# Designing a nanobody against a Lysobacter cupin

The target is a cupin from Lysobacter, possibly one domain of a larger protein. The binder is a 112-residue nanobody, numbered sequentially along its chain rather than by an antibody convention.

Target sequence: MSATVLRGAGYTAERAWGSTVVATFGDIEASVHWTDAGYPWHVNDGDELFVVLAGTVDMHWRRPGDPVQVATLEAGDLWSGKAGIEHRAVPRGQARVLVMETPFADTLVDAG

Starting nanobody: EVQLVESGGGLVQAGGSLRLSCVASGITELSPRMAWYRQPPGNERDWVATIFGDKAKYADSVKGRFTVSRDNAKNTLYLQMNSLEPEDTATYYCWDKSNNIWGQGTLVTVSS

Backbone model:
């Protein structure tokens, strides 16, 4: 029985994409990440919500076999990915993001 | 800092069993979300199992044969592998999501 405050825009970790869990809703994990490097292409077997808290992130995504789409996300922008969408987030400099997702079955996809 | 070391790999005949261990150091308890991945020779790294809290999720190819578990007193994650098949031959890695750290891997070879 408690409440806590995490200042997400200032969160840091020792390694790119290091994270801390801030809440759990059933099987859904909400975590805050720090990064200064791109994440590998990967796919989840569940939905994902990706929220930029600070910094700028170029989100790359595709259906398998389709051309890559790209959007530049700024603080306050959200990316909603359905299960099966391959994706890769690439920060410009440092970024802090909130990720809400179910446990994923596969984290790496051959980028070709 | 945080380090993961896998052990327990080796040569085993098809139908046999092995238990892999992943010992975490530099922390007082295991992260809430940890996973096992494997890399077959000449192939990409595939997801095997994830443990999150007291729950676990498995790849279809290993469901019913593999069991992931943890011993918090020993800061150790386990993978019990039963009914091994030649297709299970791979280097097995553990992953700590919160610290984004991989172990060095342990080789499992399943002979027919």
């Amino acid at each position: 029985m408690s409440a806590t405050v995490l200042r997400g825009a200032g969160y840091t970790a020792e390694r790119a994409w290091g994270s801390t869990v801030v809440a759990t809703f059933g099987d859904i994990e909400a975590s805050v990440h720090w990064t200064d490097a791109g994440y590998p292409w990967h796919v989840n077997d569940g939905d994902e919500l990706f929220v930029v808290l600070a910094g700028t992130v170029d989100m790359h995504w595709r259906r398998p076999g389709d051309p890559v789409q790209v959007a530049t996300l700024e603080a306050g922008d959200l990316w909603s990915g359905k299960a099966g969408i391959e994706h890769r987030a690439v920060p410009r400099g440092q970024a802090r993001v909130l990720v809400m997702e179910t446990p994923f079955a596969d984290t790496l996809v051959d980028a070709g | 800092e945080v380090q993961l070391v896998e052990s327990g790999g080796g040569l085993v005949q098809a139908g046999g069993s092995l238990r892999l261990s992943c010992v975490a150091s530099g922390i007082t308890e295991l992260s809430p979300r940890m996973a096992w991945y494997r890399q077959p020779p000449g192939n990409e790294r595939d997801w095997v199992a994830t443990i999150f809290g007291d729950k676990a999720k498995y790849a279809d190819s290993v469901k019913g044969r593999f069991t992931v578990s943890r011993d918090n007193a020993k800061n150790t994650l386990y993978l019990q592998m039963n009914s091994l098949e030649p297709e299970d031959t791979a280097t097995y890695y553990c992953w700590d999501k919160s610290n984004n750290i991989w172990g060095q891997g342990t080789l499992v070879t399943v002979s027919s």

The target's site spans strand residues, including Trp17, Ser19, Glu29, His33 and Glu101, and loops bearing Arg15, Asp27 and the stretch from Pro103 to Asp110. All structures and binding changes described here come from a computational model, not from experiment.

Each candidate is built from the baseline, the best design so far, and compared with it. Swapped residues always belong to the nanobody.

## 1. Arg33→Phe

Arg33 in CDR1 forms salt bridges with target Glu29 and Glu101 and rests against Pro103. What happens with phenylalanine here?

Prediction: The candidate is strongly disfavored by the calculation, and no reliable pose emerges. A neutral ring probably leaves the target's acidic pair without a needed partner. The baseline stays.

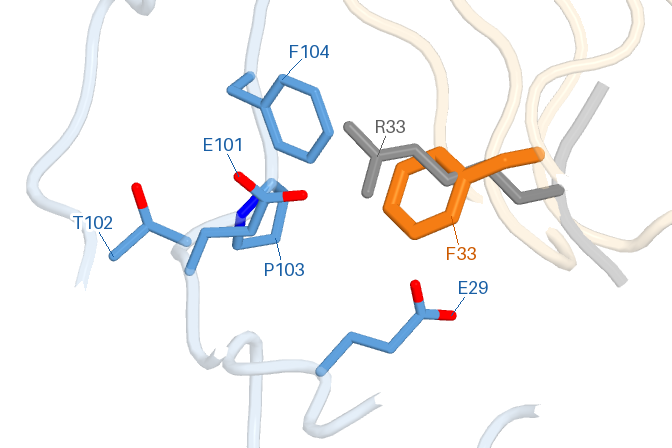
Arg33→Phe near target Glu29, Glu101 and Pro103, with the old side chain gray, the new one orange and target residues blue. In every panel, a dashed line is a polar contact in that particular model; some don't hold up in repeat predictions, and the text doesn't count them.

## 2. Phe52→Glu

Phe52 in CDR2 lies against target Pro103. How does glutamate compare?

Prediction: It underperforms in silico, and the model cannot place the binder with confidence. The swap gives up a nonpolar surface and likely brings negative charge too near target Asp27 and Glu29. Phe52 remains.

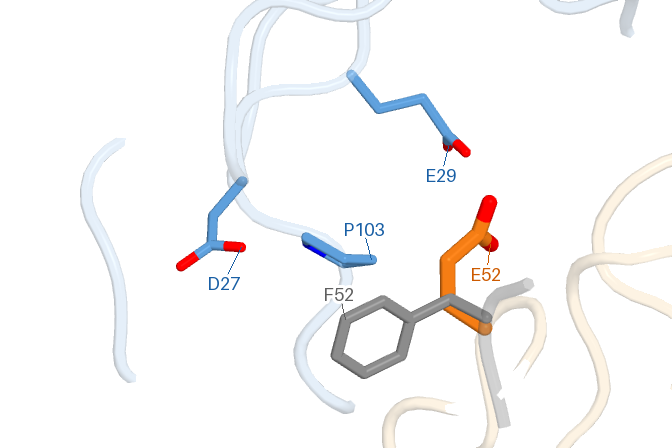
Phe52→Glu with target Asp27, Glu29 and Pro103.

## 3. Lys55→Arg

Lys55 in CDR2 makes a salt bridge with target Asp27. What does arginine do?

Prediction: The swap is predicted to be neutral. The salt bridge persists, and binder Thr50 gains contact with target Phe104. Either positive side chain appears to serve, and the baseline keeps lysine.

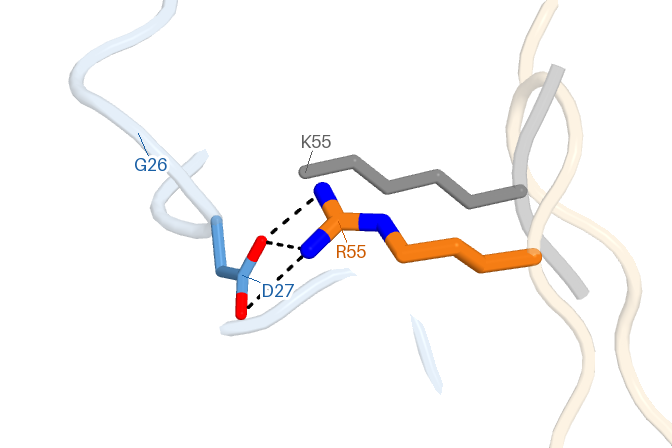
Lys55→Arg beside target Gly26 and Asp27.

## 4. Phe52→Trp

Phe52 contacts target Pro103. What follows from a larger aromatic ring?

Prediction: Tryptophan is predicted to strengthen binding. It keeps Pro103, reaches Thr24 and Asp27, and hydrogen-bonds to Glu29. Binder Lys97 meanwhile trades its salt bridge with target Glu101 for a hydrogen bond to His33. The broader ring and its NH donor plausibly suit this partly nonpolar, partly acidic patch. This candidate becomes the baseline.

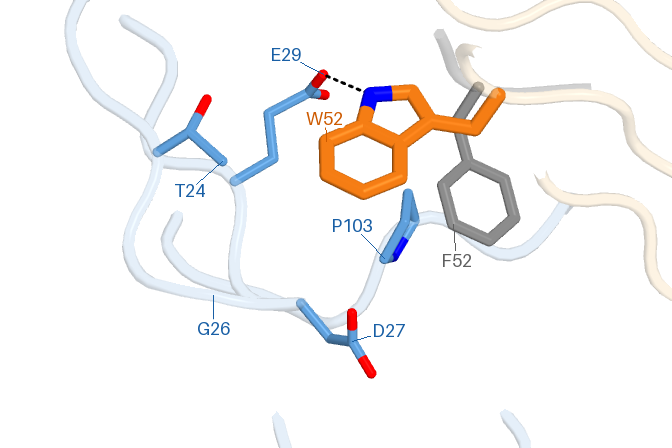
Phe52→Trp with target Thr24, Asp27, Glu29 and Pro103.

## 5. Trp95→Asp

Trp95, at the base of CDR3, only grazes target Tyr39 and Asp106. How does aspartate fare?

Prediction: The candidate is far less likely to bind, by the model. Asp95 makes no lasting target contact, and binder Lys97 loses target His33 while pairing with Asp106. Tryptophan may matter mainly as a support for CDR3, and it stays.

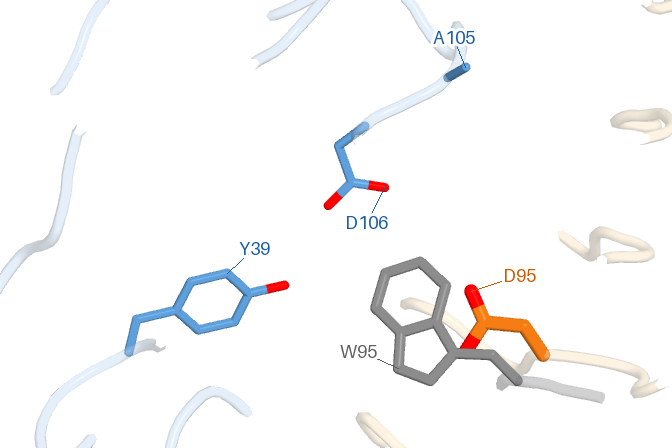
Trp95→Asp near target Tyr39, Ala105 and Asp106.

## 6. Ser98→Met and Ile101→Glu

In CDR3, Ser98 shares a backbone hydrogen bond with target Ser19, and Ile101 leans on target Arg15. What do methionine and glutamate do together?

Prediction: The pair is predicted to be highly deleterious, leaving no dependable pose. Glutamate might seem a natural partner for Arg15, but nothing here supports that pairing. Either swap could be responsible, and neither is kept.

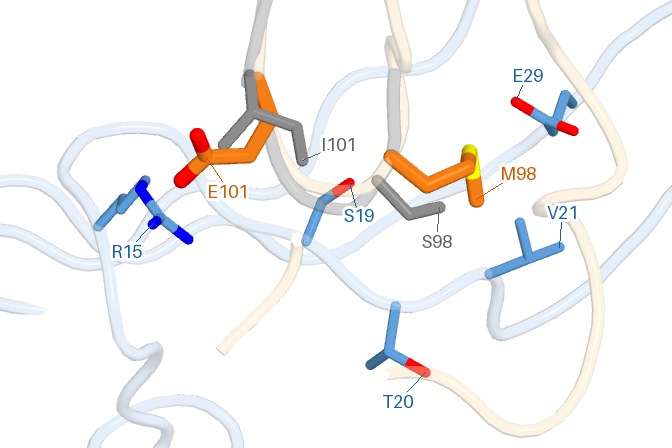
Ser98→Met and Ile101→Glu, laid onto the baseline's pose, with target Arg15, Ser19 and Val21.

## 7. Trp95→Lys

Trp95 sits at the fringe of target Tyr39 and Asp106. What about a positive charge here?

Prediction: Lysine underperforms badly in silico. It hydrogen-bonds to target Tyr39, but binder Lys97 again loses His33. Since both charges fare poorly, the missing aromatic bulk is a likelier cause than the sign of the charge. The baseline is unchanged.

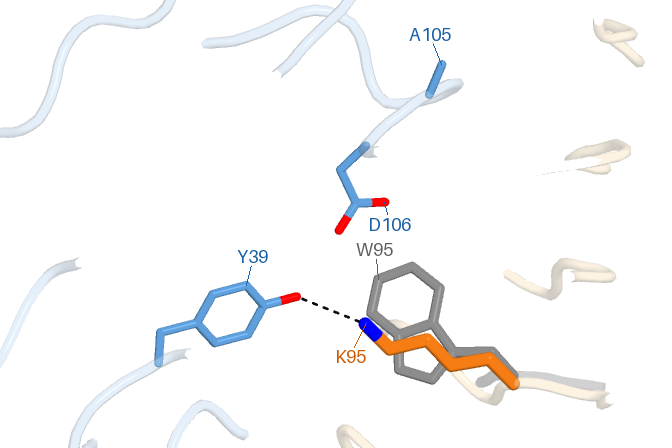
Trp95→Lys near target Tyr39, Ala105 and Asp106.

## 8. Asn99→Tyr

Asn99 in CDR3 just brushes target Arg15. What is the effect of tyrosine?

Prediction: The calculation favors it. Tyr99 is equally peripheral, so its own contacts do not explain the gain. Binder Lys97 acquires a hydrogen bond to target Ser19, hinting at an indirect effect on the loop. Tyr99 joins the baseline.

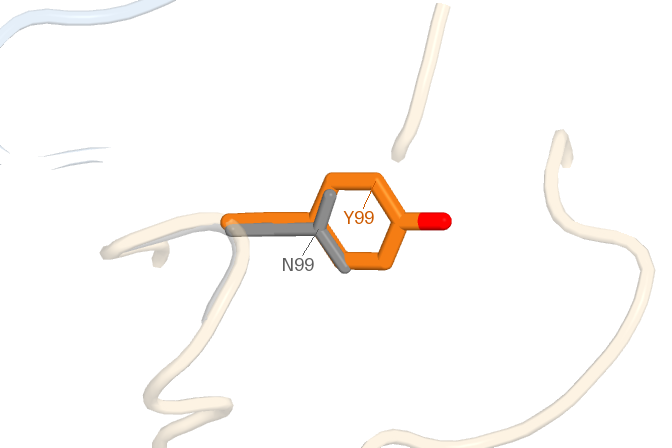
Asn99→Tyr, with no target residue close enough to be drawn.

## 9. Lys97→Val

Lys97 in CDR3 now hydrogen-bonds to target Ser19, Ser31 and His33. How does valine compare?

Prediction: Valine is predicted to weaken binding sharply, and the pose becomes uncertain. A short nonpolar side chain presumably can neither reach nor satisfy these polar groups. Lysine is retained.

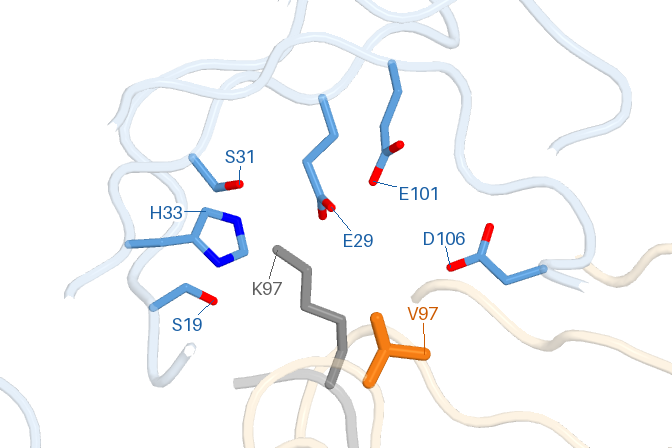
Lys97→Val with target Ser19, Ser31, His33 and nearby acidic residues.

## 10. Trp52→Ala and Tyr99→Asp

Trp52 covers target Thr24, Asp27, Glu29, Pro103 and Phe104, hydrogen-bonding to Glu29, while Tyr99 skims Arg15. What results from changing both?

Prediction: The calculation heavily disfavors this candidate. Ala52 keeps only Pro103 and Phe104, and Asp99 still hardly meets Arg15. Binder Lys97 leaves target Ser19 and His33 for a salt bridge with Glu101. Lost coverage at position 52 is a plausible cause, but the swaps cannot be separated. Both are dropped.

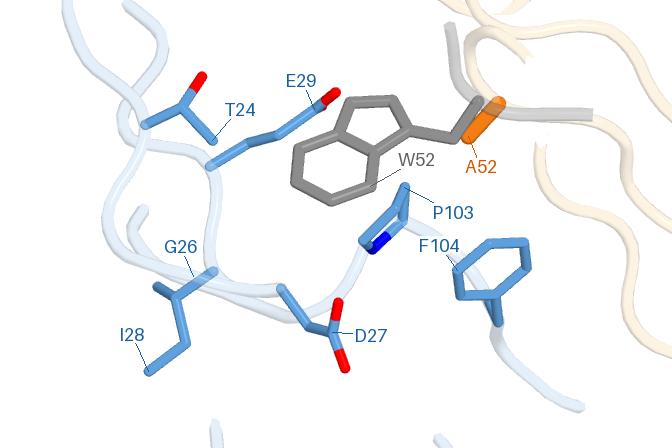
Trp52→Ala with target Thr24, Asp27, Glu29, Pro103 and Phe104.

## 11. Arg33→Ile and Thr50→Leu

Arg33 bridges target Glu29 and Glu101. Thr50 in CDR2 touches target Phe104 and hydrogen-bonds to its backbone. How do two aliphatic replacements fare?

Prediction: By the model, binding is much less likely, with no trustworthy pose. Neither new side chain can form those polar bonds. The result echoes Arg33→Phe, though the share due to Leu50 is unknown. The baseline holds.

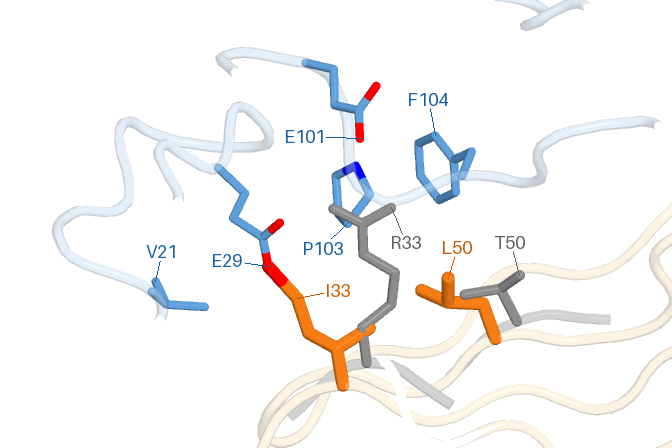
Arg33→Ile and Thr50→Leu with target Glu29, Glu101, Pro103 and Phe104.

## 12. Trp52→Phe

Trp52 spans the patch from target Thr24 to Phe104 and donates a hydrogen bond to Glu29. With Tyr99 present, how does phenylalanine do?

Prediction: The reversal is predicted to weaken binding. Phe52 touches Thr24, Glu29 and Pro103 but loses Asp27, Phe104 and the hydrogen bond. Binder Lys97 gives up target Ser19 and pairs with Glu29. Tryptophan's size and NH again appear useful, so it stays.

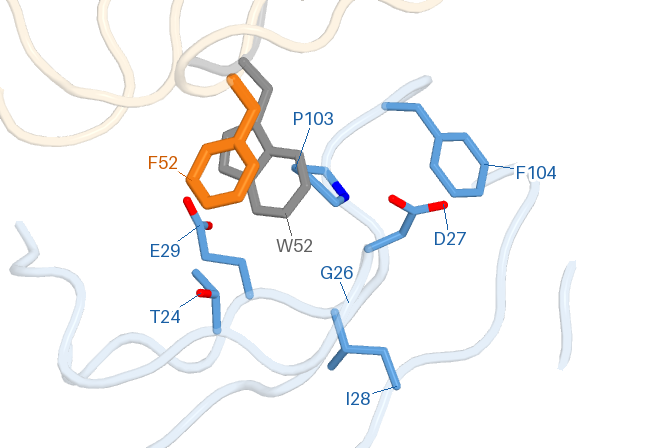
Trp52→Phe with target Thr24, Asp27, Glu29, Pro103 and Phe104.

## 13. Lys97→Ser and Asn100→His

Lys97 bonds to target Ser19, Ser31 and His33. Asn100 in CDR3 hydrogen-bonds to the backbone of target Ala16 and rests on Trp17. What do serine and histidine bring?

Prediction: This pair underperforms by a wide margin in silico. His100 contacts and hydrogen-bonds to both Tyr39 and Trp17, the latter through its backbone, but Ser97 merely grazes Asp106. Elsewhere, binder Arg33 loses target Glu29, Glu44 loses Asp110, and Trp52 loses Thr24. Removing lysine is a likely contributor, given the valine result, although histidine is untested alone. Neither swap carries forward.

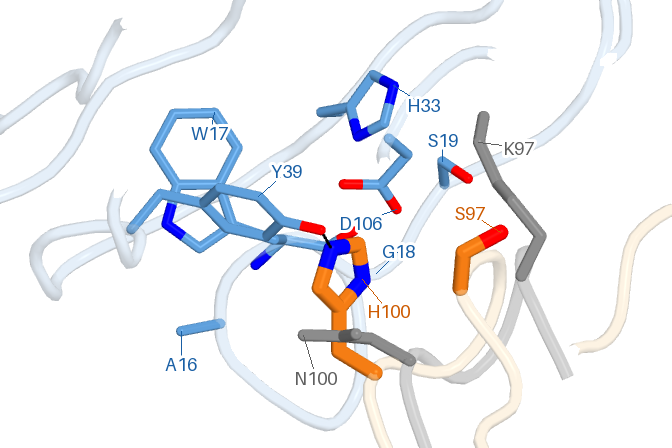
Lys97→Ser and Asn100→His with target Ala16, Trp17, Ser19, His33 and Tyr39.

## 14. Gly53→Leu and Ser98→Asn

Gly53 in CDR2 has no stable target contact, and Ser98 pairs backbone to backbone with target Ser19. What does this combination do?

Prediction: It outperforms the baseline in silico. Asn98 preserves the backbone bond and adds packing and a further hydrogen bond to Ser19, while Leu53 makes no steady contact. The amide offers a plausible explanation, but neither swap is tested alone. Both enter the baseline.

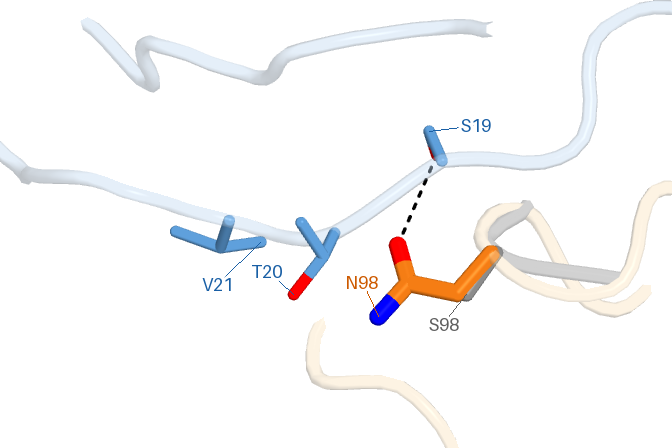
Ser98→Asn with target Ser19, Thr20 and Val21.

## 15. Asn100→Ile

Asn100 bonds to the backbone of target Ala16 and lies against Trp17. How does isoleucine fare?

Prediction: The swap is predicted to be deleterious. Ile100 packs against Arg15 and Trp17 but lacks the Ala16 bond. Binder Arg33 gains a hydrogen bond to the target's Pro103 backbone, while Lys97 loses Ser19 and His33. Asparagine's bond may help align CDR3, and Asn100 remains.

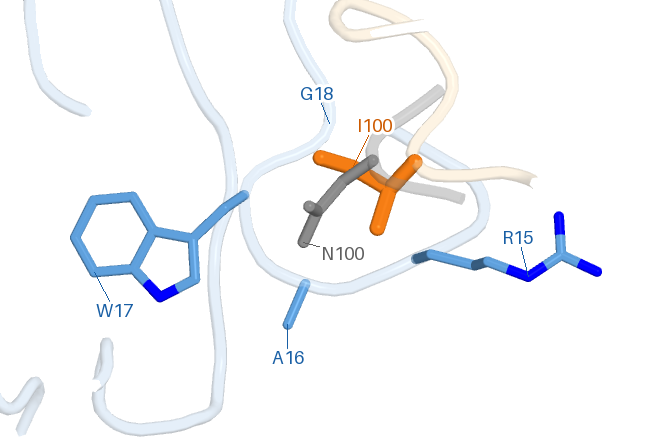
Asn100→Ile with target Arg15, Ala16 and Trp17.

## 16. Pro32→Leu

Pro32 in CDR1 contacts target Val21. What changes with leucine?

Prediction: The calculation shows essentially no preference. Leucine also meets Val21, suggesting that either nonpolar side chain suffices. The baseline keeps proline.

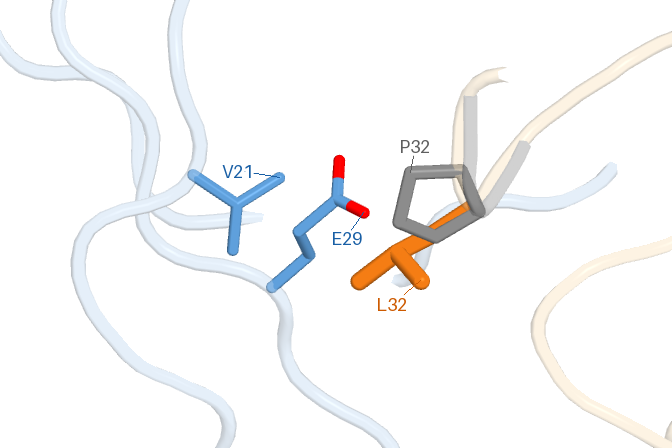
Pro32→Leu near target Val21 and Glu29.

## The resulting design

Candidate 14 is the overall best, carrying Phe52→Trp, Gly53→Leu, Ser98→Asn and Asn99→Tyr. It is predicted to bind far better than the starting nanobody, and its interface is modelled with confidence.

Final nanobody: EVQLVESGGGLVQAGGSLRLSCVASGITELSPRMAWYRQPPGNERDWVATIWLDKAKYADSVKGRFTVSRDNAKNTLYLQMNSLEPEDTATYYCWDKNYNIWGQGTLVTVSS

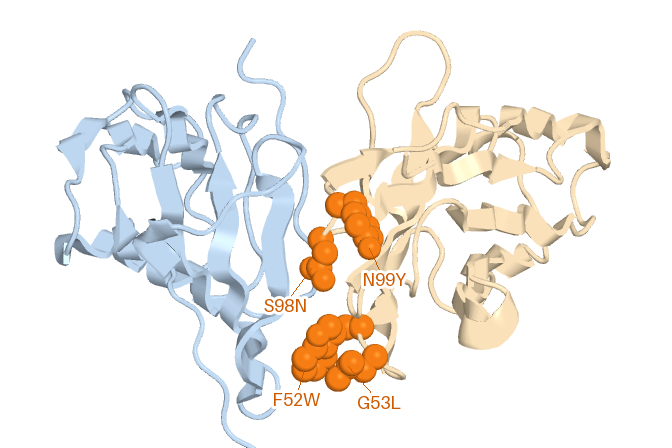
The final complex, with the target pale blue, the binder pale orange and side chains that differ from the start as orange spheres.

## What this target wants from a binder

The predictions favor positive charge facing the target's acidic residues: binder Arg33 against Glu29 and Glu101, and lysine or arginine at position 55 against Asp27. At binder position 52 they favor tryptophan, which covers the patch around target Pro103 while hydrogen-bonding to Glu29.

In CDR3, they favor the long, polar Lys97 reaching target Ser19 and His33, and Asn100 bonding to the Ala16 backbone. Asn98 fits against target Ser19, though its predicted benefit is shared with Leu53. Binder Trp95 and Tyr99 are preferred despite scant target contact, perhaps because they shape the loop.

The calculations argue against nonpolar replacements for binder Arg33, Lys97 or Asn100, a smaller or acidic residue at position 52, and either charge at position 95. A new contact alone is no assurance of stronger predicted binding when established ones are lost with it.